# Design review: a minibinder against a Staphylococcaceae helix-turn-helix regulator

The starting design was a 94-residue minibinder that laid a five-stranded sheet against its target, a helix-turn-helix transcriptional regulator from Staphylococcaceae. All structures and binding effects described here were computed, and none was measured.

Target sequence: MPVKINNSKVKNLMLLKGLNNSELAKRCQISAAYTSQILNSKRLPSPKVAKKIAKILNVEIGDIFTIEIEEDSDNAKNKTTTITD

Starting design: SVERIYRKKTKSYLIYIYYVKEDNNLMMIVKLKKKLSEKDKKEIKRIKRRVMRKFYKEKGLKKSKSGFSFLKPYGKDKNGNPKYMLVWFEEPKQ

Predicted starting complex, target first:
């Protein structure tokens, strides 16, 4: 999964603002189940929900994500696969 | 789960486009190796548009009207300047 919620940062920001999962779900107008899935990195938030979380926590939207990509060394094989226009 | 549907590497950037199966949307991640020229910016936009159109046509889905993007630092170059990833989430439509 190349993009994940930064769980520790989000939970720390929620703690600093006195917000629990239920209050986050209410403010984002989403279910408790969806909130749990997001905070446990089981599901990515939609763009609308991601914007709401960032606004509620008063941070930039990139601050709530971690991004993990490894560069591949097999350029010829990947080039053939990715250049199929 | 996600599926990588496009990859291209140049001297200036590495671009990936992913299909996010749970939400039926696309995500684009561009690792920027150096400051992009206007030509590179145009090329990235053209690639995104082409891949999205082809993918949504093949899936029988309508393309989204909106999405959002952000920059996230991921390291520094030899000169100490920060390097960024451009991340783009597309809002899917059902």
């Amino acid at each position: 999964m190349p993009v994940k919620i930064n769980n520790s940062k989000v939970k720390n920001l929620m703690l600093l603002k006195g917000l629990n999962n239920s209050e986050l779900a209410k403010r984002c107008q989403i279910s408790a189940a969806y909130t749990s899935q997001i905070l446990n990195s089981k599901r990515l938030p939609s763009p609308k929900v991601a914007k709401k979380i960032a606004k509620i926590l008063n941070v930039e939207i990139g601050d709530i994500f971690t991004i993990e990509i490894e560069e591949d060394s097999d350029n010829a094989k990947n080039k053939t696969t990715t250049i199929t226009d | 789960s996600v599926e990588r549907i496009y990859r291209k590497k140049t001297k200036s950037y590495l671009i990936y486009i992913y299909y996010v199966k749970e939400d039926n949307n696309l995500m684009m991640i561009v690792k920027l190796k150096k400051k992009l020229s206007e030509k590179d910016k145009k090329e990235i936009k053209r690639i995104k548009r082409r891949v999205m159109r082809k993918f949504y046509k093949e899936k029988g889905l309508k393309k989204s009207k909106s999405g959002f993007s952000f920059l996230k630092p991921y390291g520094k170059d030899k000169n100490g300047n920060p390097k960024y990833m451009l991340v783009w989430f597309e809002e899917p439509k059902q």

On the binder's fourth strand, Phe68 and Phe70 covered a largely nonpolar target surface that included Pro47, Ile61, Phe65 and Ile67. The second and third strands met the target's Pro2, Val3 and Ile69. Salt bridges joined binder Arg4 and Arg7 to target Asp72, binder Asp23 to target Arg43, and binder Arg50 to target Asp85. Each step edited the working design, meaning the best binder up to that point, and was judged against it.

## Step 1: Lys72 to Met

Binder Lys72, on the fourth strand, hydrogen-bonded to the backbone of target Gly62 and Phe65 and leaned on Ile67. Carrying Met instead, the binder was predicted to bind less readily, and Lys stayed. The variant could not be placed reliably on the target. Met has no amino group to donate those bonds, which may explain the loss.

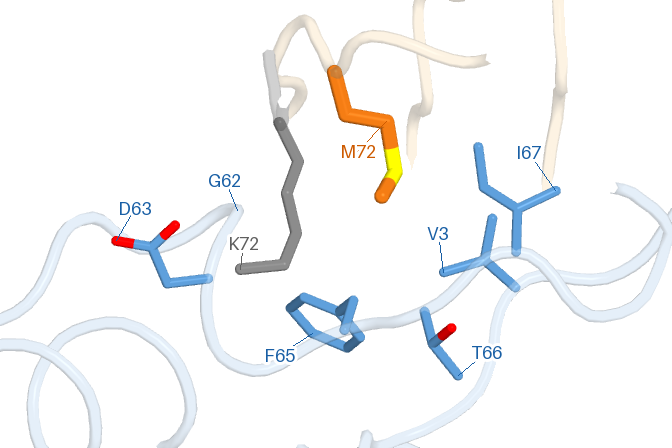
Lys72 to Met near target Gly62, Phe65 and Ile67, with the old side chain gray, the new one orange and target residues blue. Only one of the repeated predictions is pictured each time, with dashes for its possible hydrogen bonds; the text goes by what most predictions agree on, which may be fewer bonds.

## Step 2: Pro92 to Val

Val replaced binder Pro92, a fifth-strand residue with no lasting target contact. Predicted affinity rose, and the edit was kept. Val made no lasting contact either, while binder Met27 gained target Pro2 and binder Phe89 lost target Phe65. The contacts offered no clear explanation, though Val generally suits a strand better than Pro.

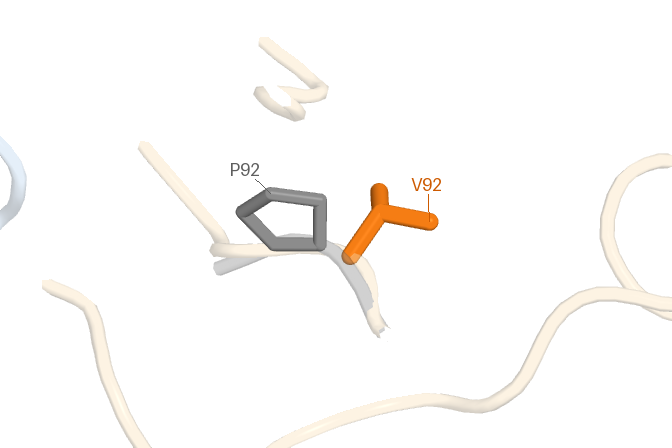
Pro92 to Val, with no target residue close enough to draw.

## Step 3: Asn25 to Ile

Binder Asn25, on the third strand, only grazed target Leu44, Pro45 and Pro47. The edit to Ile was predicted to be a large improvement and joined the working design. Ile settled against target Pro47, suggesting that this nonpolar patch preferred a hydrocarbon to an amide. Among other shifts, binder Lys9 formed a salt bridge with target Glu71, and binder Glu22 made a backbone hydrogen bond to target Arg43.

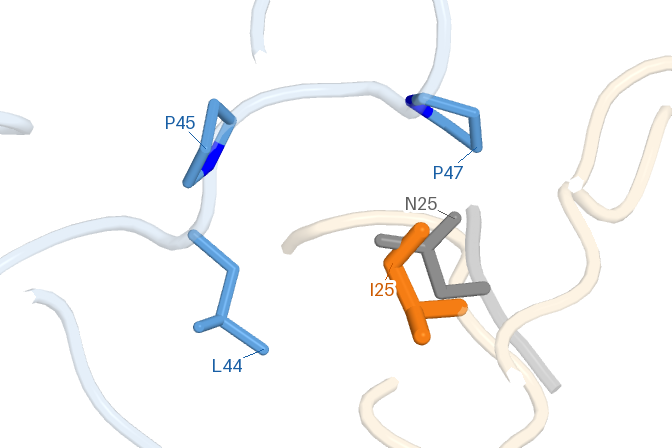
Asn25 to Ile beside target Leu44, Pro45 and Pro47.

## Step 4: Arg7 to Leu and Lys54 to Met

Binder Arg7, on the first strand, paired with target Asp72, and Lys54, on the binder's helix, rested on target Ile83. With Leu and Met in their places, the modelled grip was about the same, and neither was kept. Leu7 merely brushed target Thr81, while Met54 still met Ile83. The Arg7 salt bridge therefore seemed dispensable, at least in this pairing.

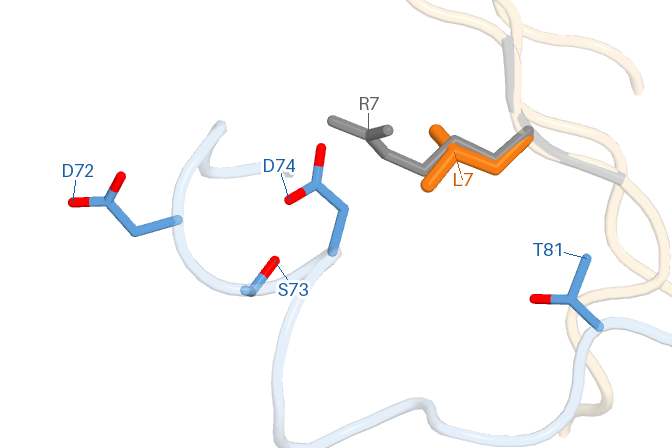
Arg7 to Leu near target Asp72 and Thr81.

## Step 5: Ile29 to Tyr

Binder Ile29, on the third strand, sat against target Pro2, Val3 and Ile69. The prediction was that Tyr greatly weakened binding, so Ile stayed. Tyr retained only Pro2 of those partners, the binder shifted position, and binder Tyr16 lost target Ile69. The ring was probably too bulky for the space that Ile had filled.

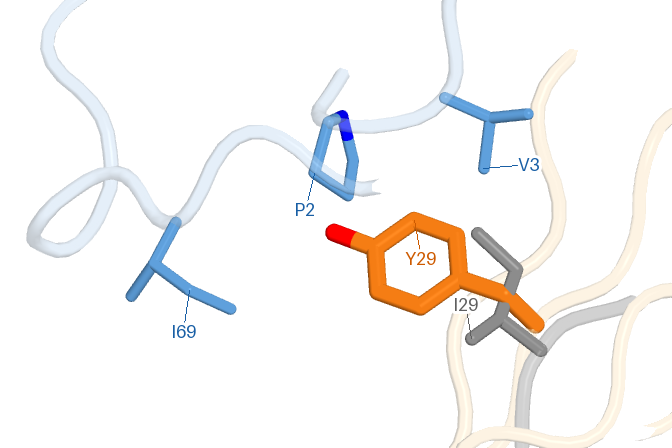
Ile29 to Tyr among target Pro2, Val3 and Ile69.

## Step 6: Lys83 to Ile

Binder Lys83, on the fifth strand, had no regular partner on the target. Calculations indicated that Ile was neutral toward complex formation, and it was set aside. Ile also stayed out of contact, which probably explained the result, although binder Tyr74 picked up target Ile67.

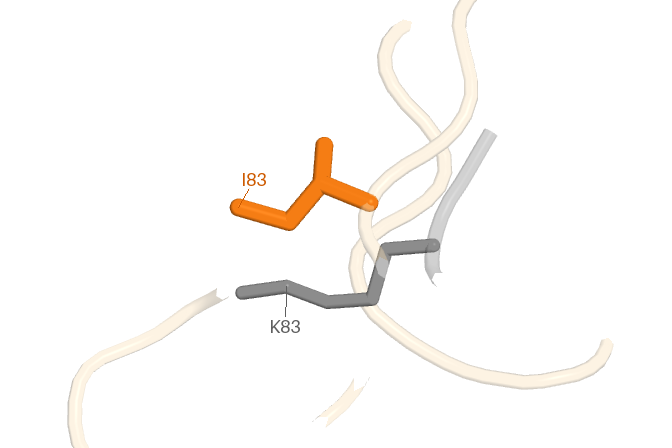
Lys83 to Ile, with no target residue within drawing range.

## Step 7: Lys45 to Arg

Lys45, on the binder's helix, made no persistent target contact. Given Arg there, the binder was expected to bind as before, and the working design stood. Arg found no partner either, as might be expected of a swap that preserved charge outside the interface.

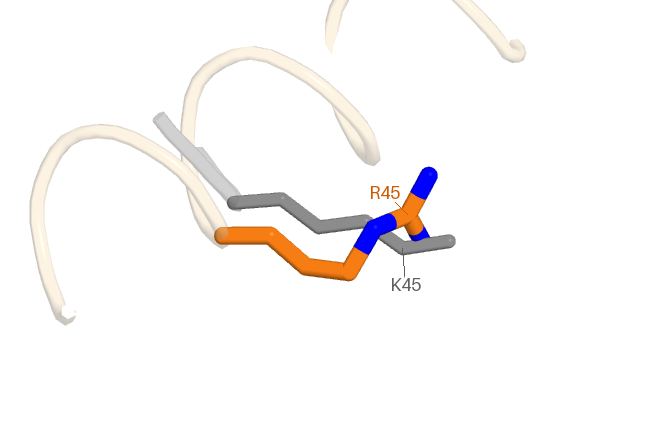
Lys45 to Arg, with no target residue near enough to show.

## Step 8: Ile5 to Lys and Arg7 to His

Lys replaced binder Ile5, whose backbone bonded to that of target Ile83, and His replaced binder Arg7, the partner of target Asp72. Computed affinity fell, and both edits were dropped. Both interactions disappeared, leaving Lys5 just grazing target Thr82 and His7 target Thr80. Since step 4 had tolerated losing the salt bridge, the broken backbone pairing was the likelier cause, though neither edit was tested alone.

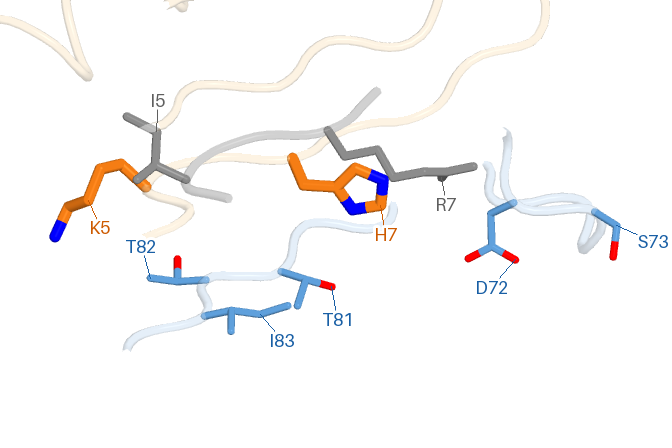
Ile5 to Lys and Arg7 to His near target Asp72, Thr82 and Ile83.

## Step 9: Lys31 to His

Binder Lys31, on the third strand, formed a salt bridge with target Glu71. The edit to His was a predicted setback and was not kept. His lay against target Ile69 instead, and binder Tyr16 lost its contact there. Shorter and mostly uncharged, His was probably a poor partner for the glutamate.

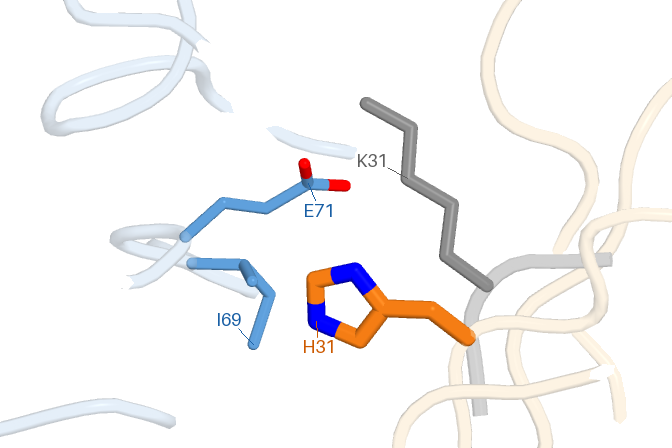
Lys31 to His beside target Ile69 and Glu71.

## Step 10: Phe70 to Leu and Glu91 to Leu

Binder Phe70 covered target Ile61, Gly62 and Phe65, while Glu91, on the binder's fifth strand, touched target Pro47. With Leu at both positions, the modelled grip was far worse, and the pair was discarded. Leu91 still reached Pro47, but Leu70 only skimmed target Gly62 and Ile67. Losing the broad aromatic face was a plausible cause, although the edit at 91 may have contributed.

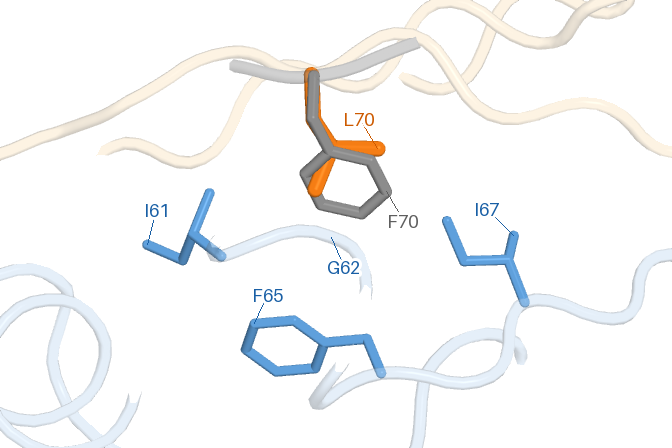
Phe70 to Leu against target Ile61, Gly62, Phe65 and Ile67.

## Step 11: Ser66 to Asn

Ser66, in a binder loop, lightly touched target Pro47 and Lys48. Asn was predicted to leave binding essentially unchanged and was not adopted. It rested more fully on Pro47, while binder Glu22 lost its bond to target Arg43. A little extra contact at this edge apparently counted for little.

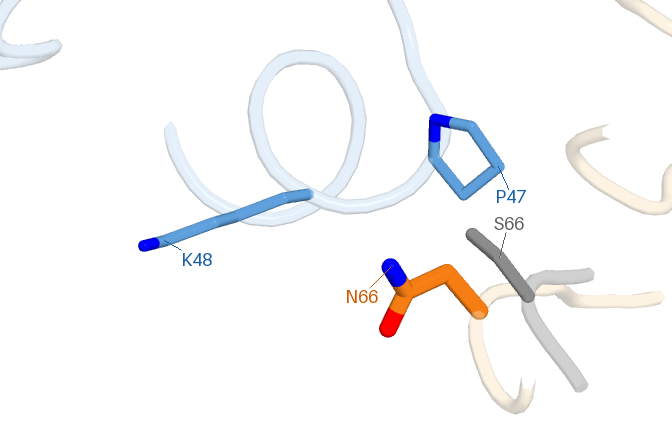
Ser66 to Asn beside target Pro47 and Lys48.

## Step 12: Leu14 to Phe

Binder Leu14, on the second strand, lay against target Glu71. In the calculations, Phe neither favored nor disfavored the complex, and Leu stayed. Phe held no consistent target contact, suggesting that nonpolar contact with this acidic residue had contributed little.

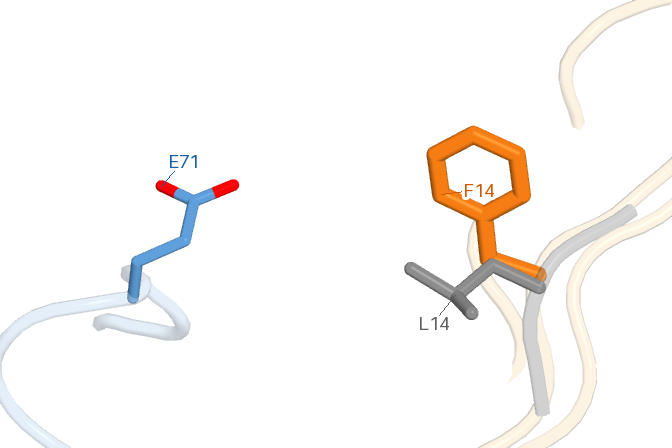
Leu14 to Phe near target Glu71.

## Step 13: Val2 to Ala and Phe70 to Leu

Binder Val2, on the first strand, touched target Met1, and binder Phe70 covered target Ile61, Gly62 and Phe65. Bearing Ala and Leu respectively, the binder was predicted to bind less readily, and neither was retained. Ala2 only brushed target Met1 and Pro2, while Leu70 kept Ile61 and Gly62 but lost Phe65. Both variants containing Leu70 had thus lost ground, which pointed to the ring without isolating its effect.

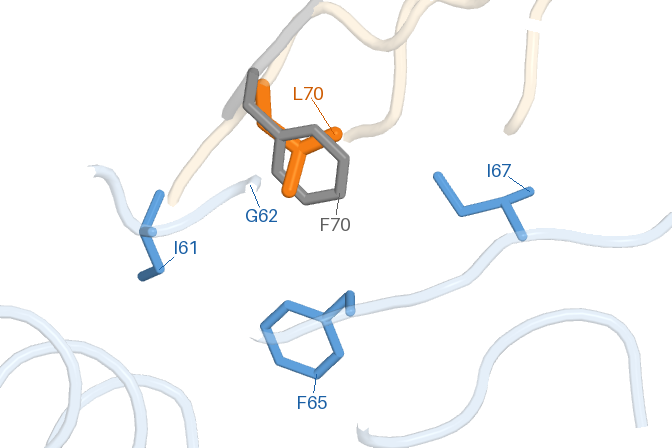
Phe70 to Leu with target Ile61, Gly62, Phe65 and Ile67.

## Step 14: Phe68 to Val

Val replaced binder Phe68, which spanned target Pro47, Ala50, Lys51, Ile61 and Phe65. Predicted affinity held steady, and the working design kept Phe. Val still reached Pro47, Lys51 and Ile61, and binder Phe89 gained target Pro47. A smaller nonpolar side chain suited to a strand seemed sufficient here.

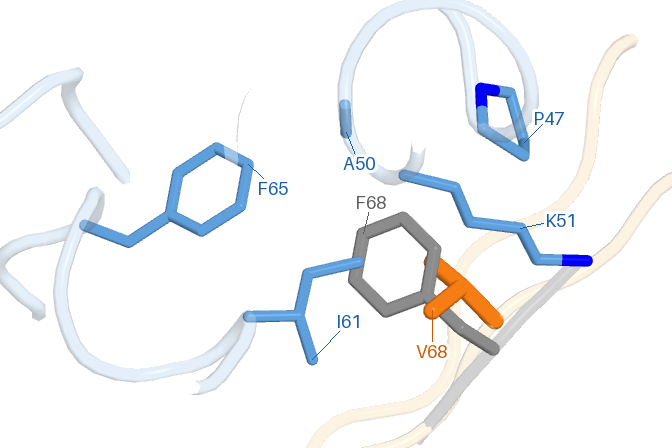
Phe68 to Val among target Pro47, Ala50, Lys51, Ile61 and Phe65.

## Step 15: Arg4 to Gln

Binder Arg4, on the first strand, paired with target Asp72 and hydrogen-bonded to Thr81. The edit to Gln was computed to be a wash and was left out. Gln sustained neither interaction, so these probably solvent-exposed links appeared to add little.

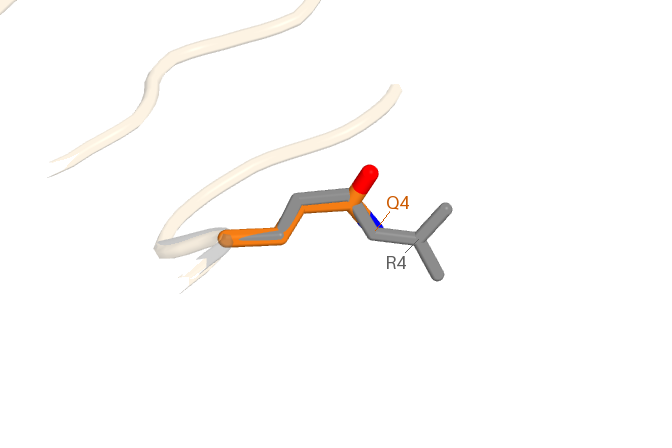
Arg4 to Gln, with the old binder laid onto the new pose and no target residue close enough to draw.

## Step 16: Asp23 to Leu and Arg50 to Tyr

Asp23, in a binder loop, paired with target Arg43 and bonded to the Leu44 backbone. Arg50, on the binder's helix, did likewise with target Asp85 and the Thr84 backbone. With Leu23 and Tyr50, the predicted grip was far worse, and both were rejected. Leu lay against target Met1, Arg43 and Leu44 without polar bonds, and Tyr had no stable partner. Removing the matched charges probably caused the loss, but their shares could not be separated.

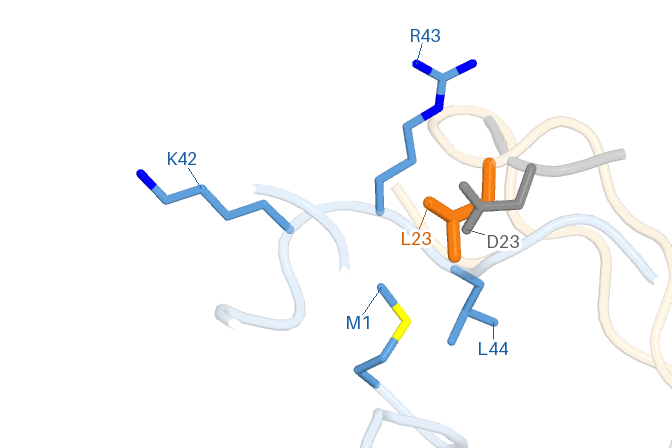
Asp23 to Leu near target Met1, Arg43 and Leu44.

## Step 17: Gly67 to Tyr

Binder Gly67, on the fourth strand, hydrogen-bonded through its backbone to target Lys51. Tyr was expected to leave binding much as it was, and Gly stayed. The bond survived, presumably because it needed no particular side chain, and the ring added no contact of its own.

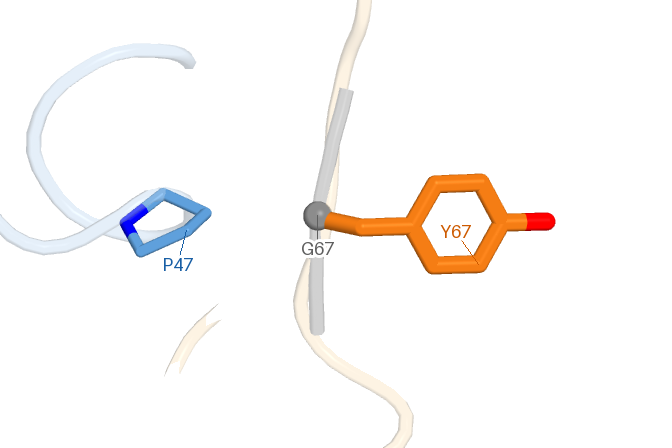
Gly67 to Tyr near target Pro47.

## Step 18: Ile5 to Val and Val20 to Tyr

Binder Ile5 paired backbone to backbone with target Ile83, and Val20, on the binder's second strand, touched target Met1 and Leu44. Calculations indicated that Val5 and Tyr20 together favored complex formation, and both were kept. Val5 bonded to the backbone of target Thr82 and Ile83 and rested on the latter. Tyr20 retained the old contacts, added target Pro2 and hydrogen-bonded to the Val3 backbone. Longer strand pairing, the ring's greater reach, or both could have supplied the gain.

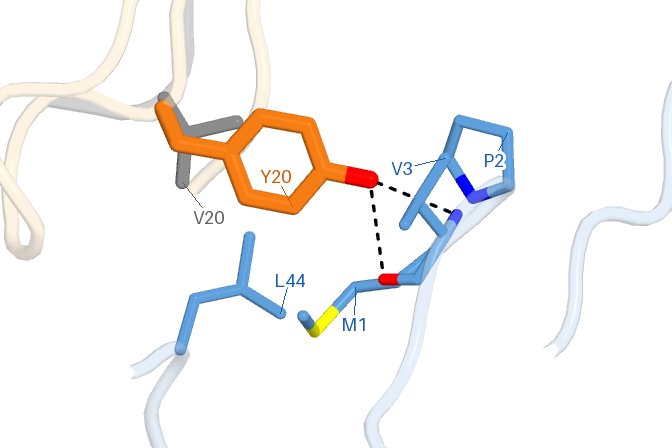
Val20 to Tyr among target Met1, Pro2, Val3 and Leu44.

## The resulting design

The best design carried Pro92 to Val, Asn25 to Ile, Ile5 to Val and Val20 to Tyr. It was predicted to bind far better than the starting design, with a confidently modelled interface.

Final sequence: SVERVYRKKTKSYLIYIYYYKEDNILMMIVKLKKKLSEKDKKEIKRIKRRVMRKFYKEKGLKKSKSGFSFLKPYGKDKNGNPKYMLVWFEEVKQ

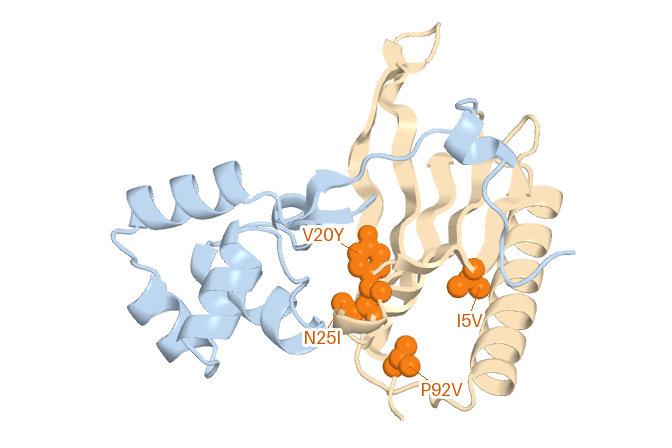
The final complex, with the target pale blue, the binder pale orange and side chains that differ from the start as orange spheres.

## What the predictions favored

The predictions favored a sheet whose nonpolar side chains fitted the target closely. That meant Ile at binder position 25 beside target Leu44 and Pro47, Ile rather than a bulky Tyr at 29, and probably an aromatic ring at 70 over target Ile61 and Phe65. Binder position 68 accepted either Phe or Val. Val was preferred to Pro at 92, and Val5 with Tyr20 was favored as a pair that engaged both ends of the target chain.

Among polar contacts, the predictions favored binder Lys72 against the target backbone, Lys over His at 31, and Asp23 and Arg50, tested only together, opposite target Arg43 and Asp85. The salt bridges from binder Arg4 and Arg7 each appeared expendable. The edits to avoid were those that crowded position 29 or removed the amino group at 72 and, on the evidence of paired edits, those that shrank Phe70, broke the backbone pairing at 5 or stripped the charges from 23 and 50.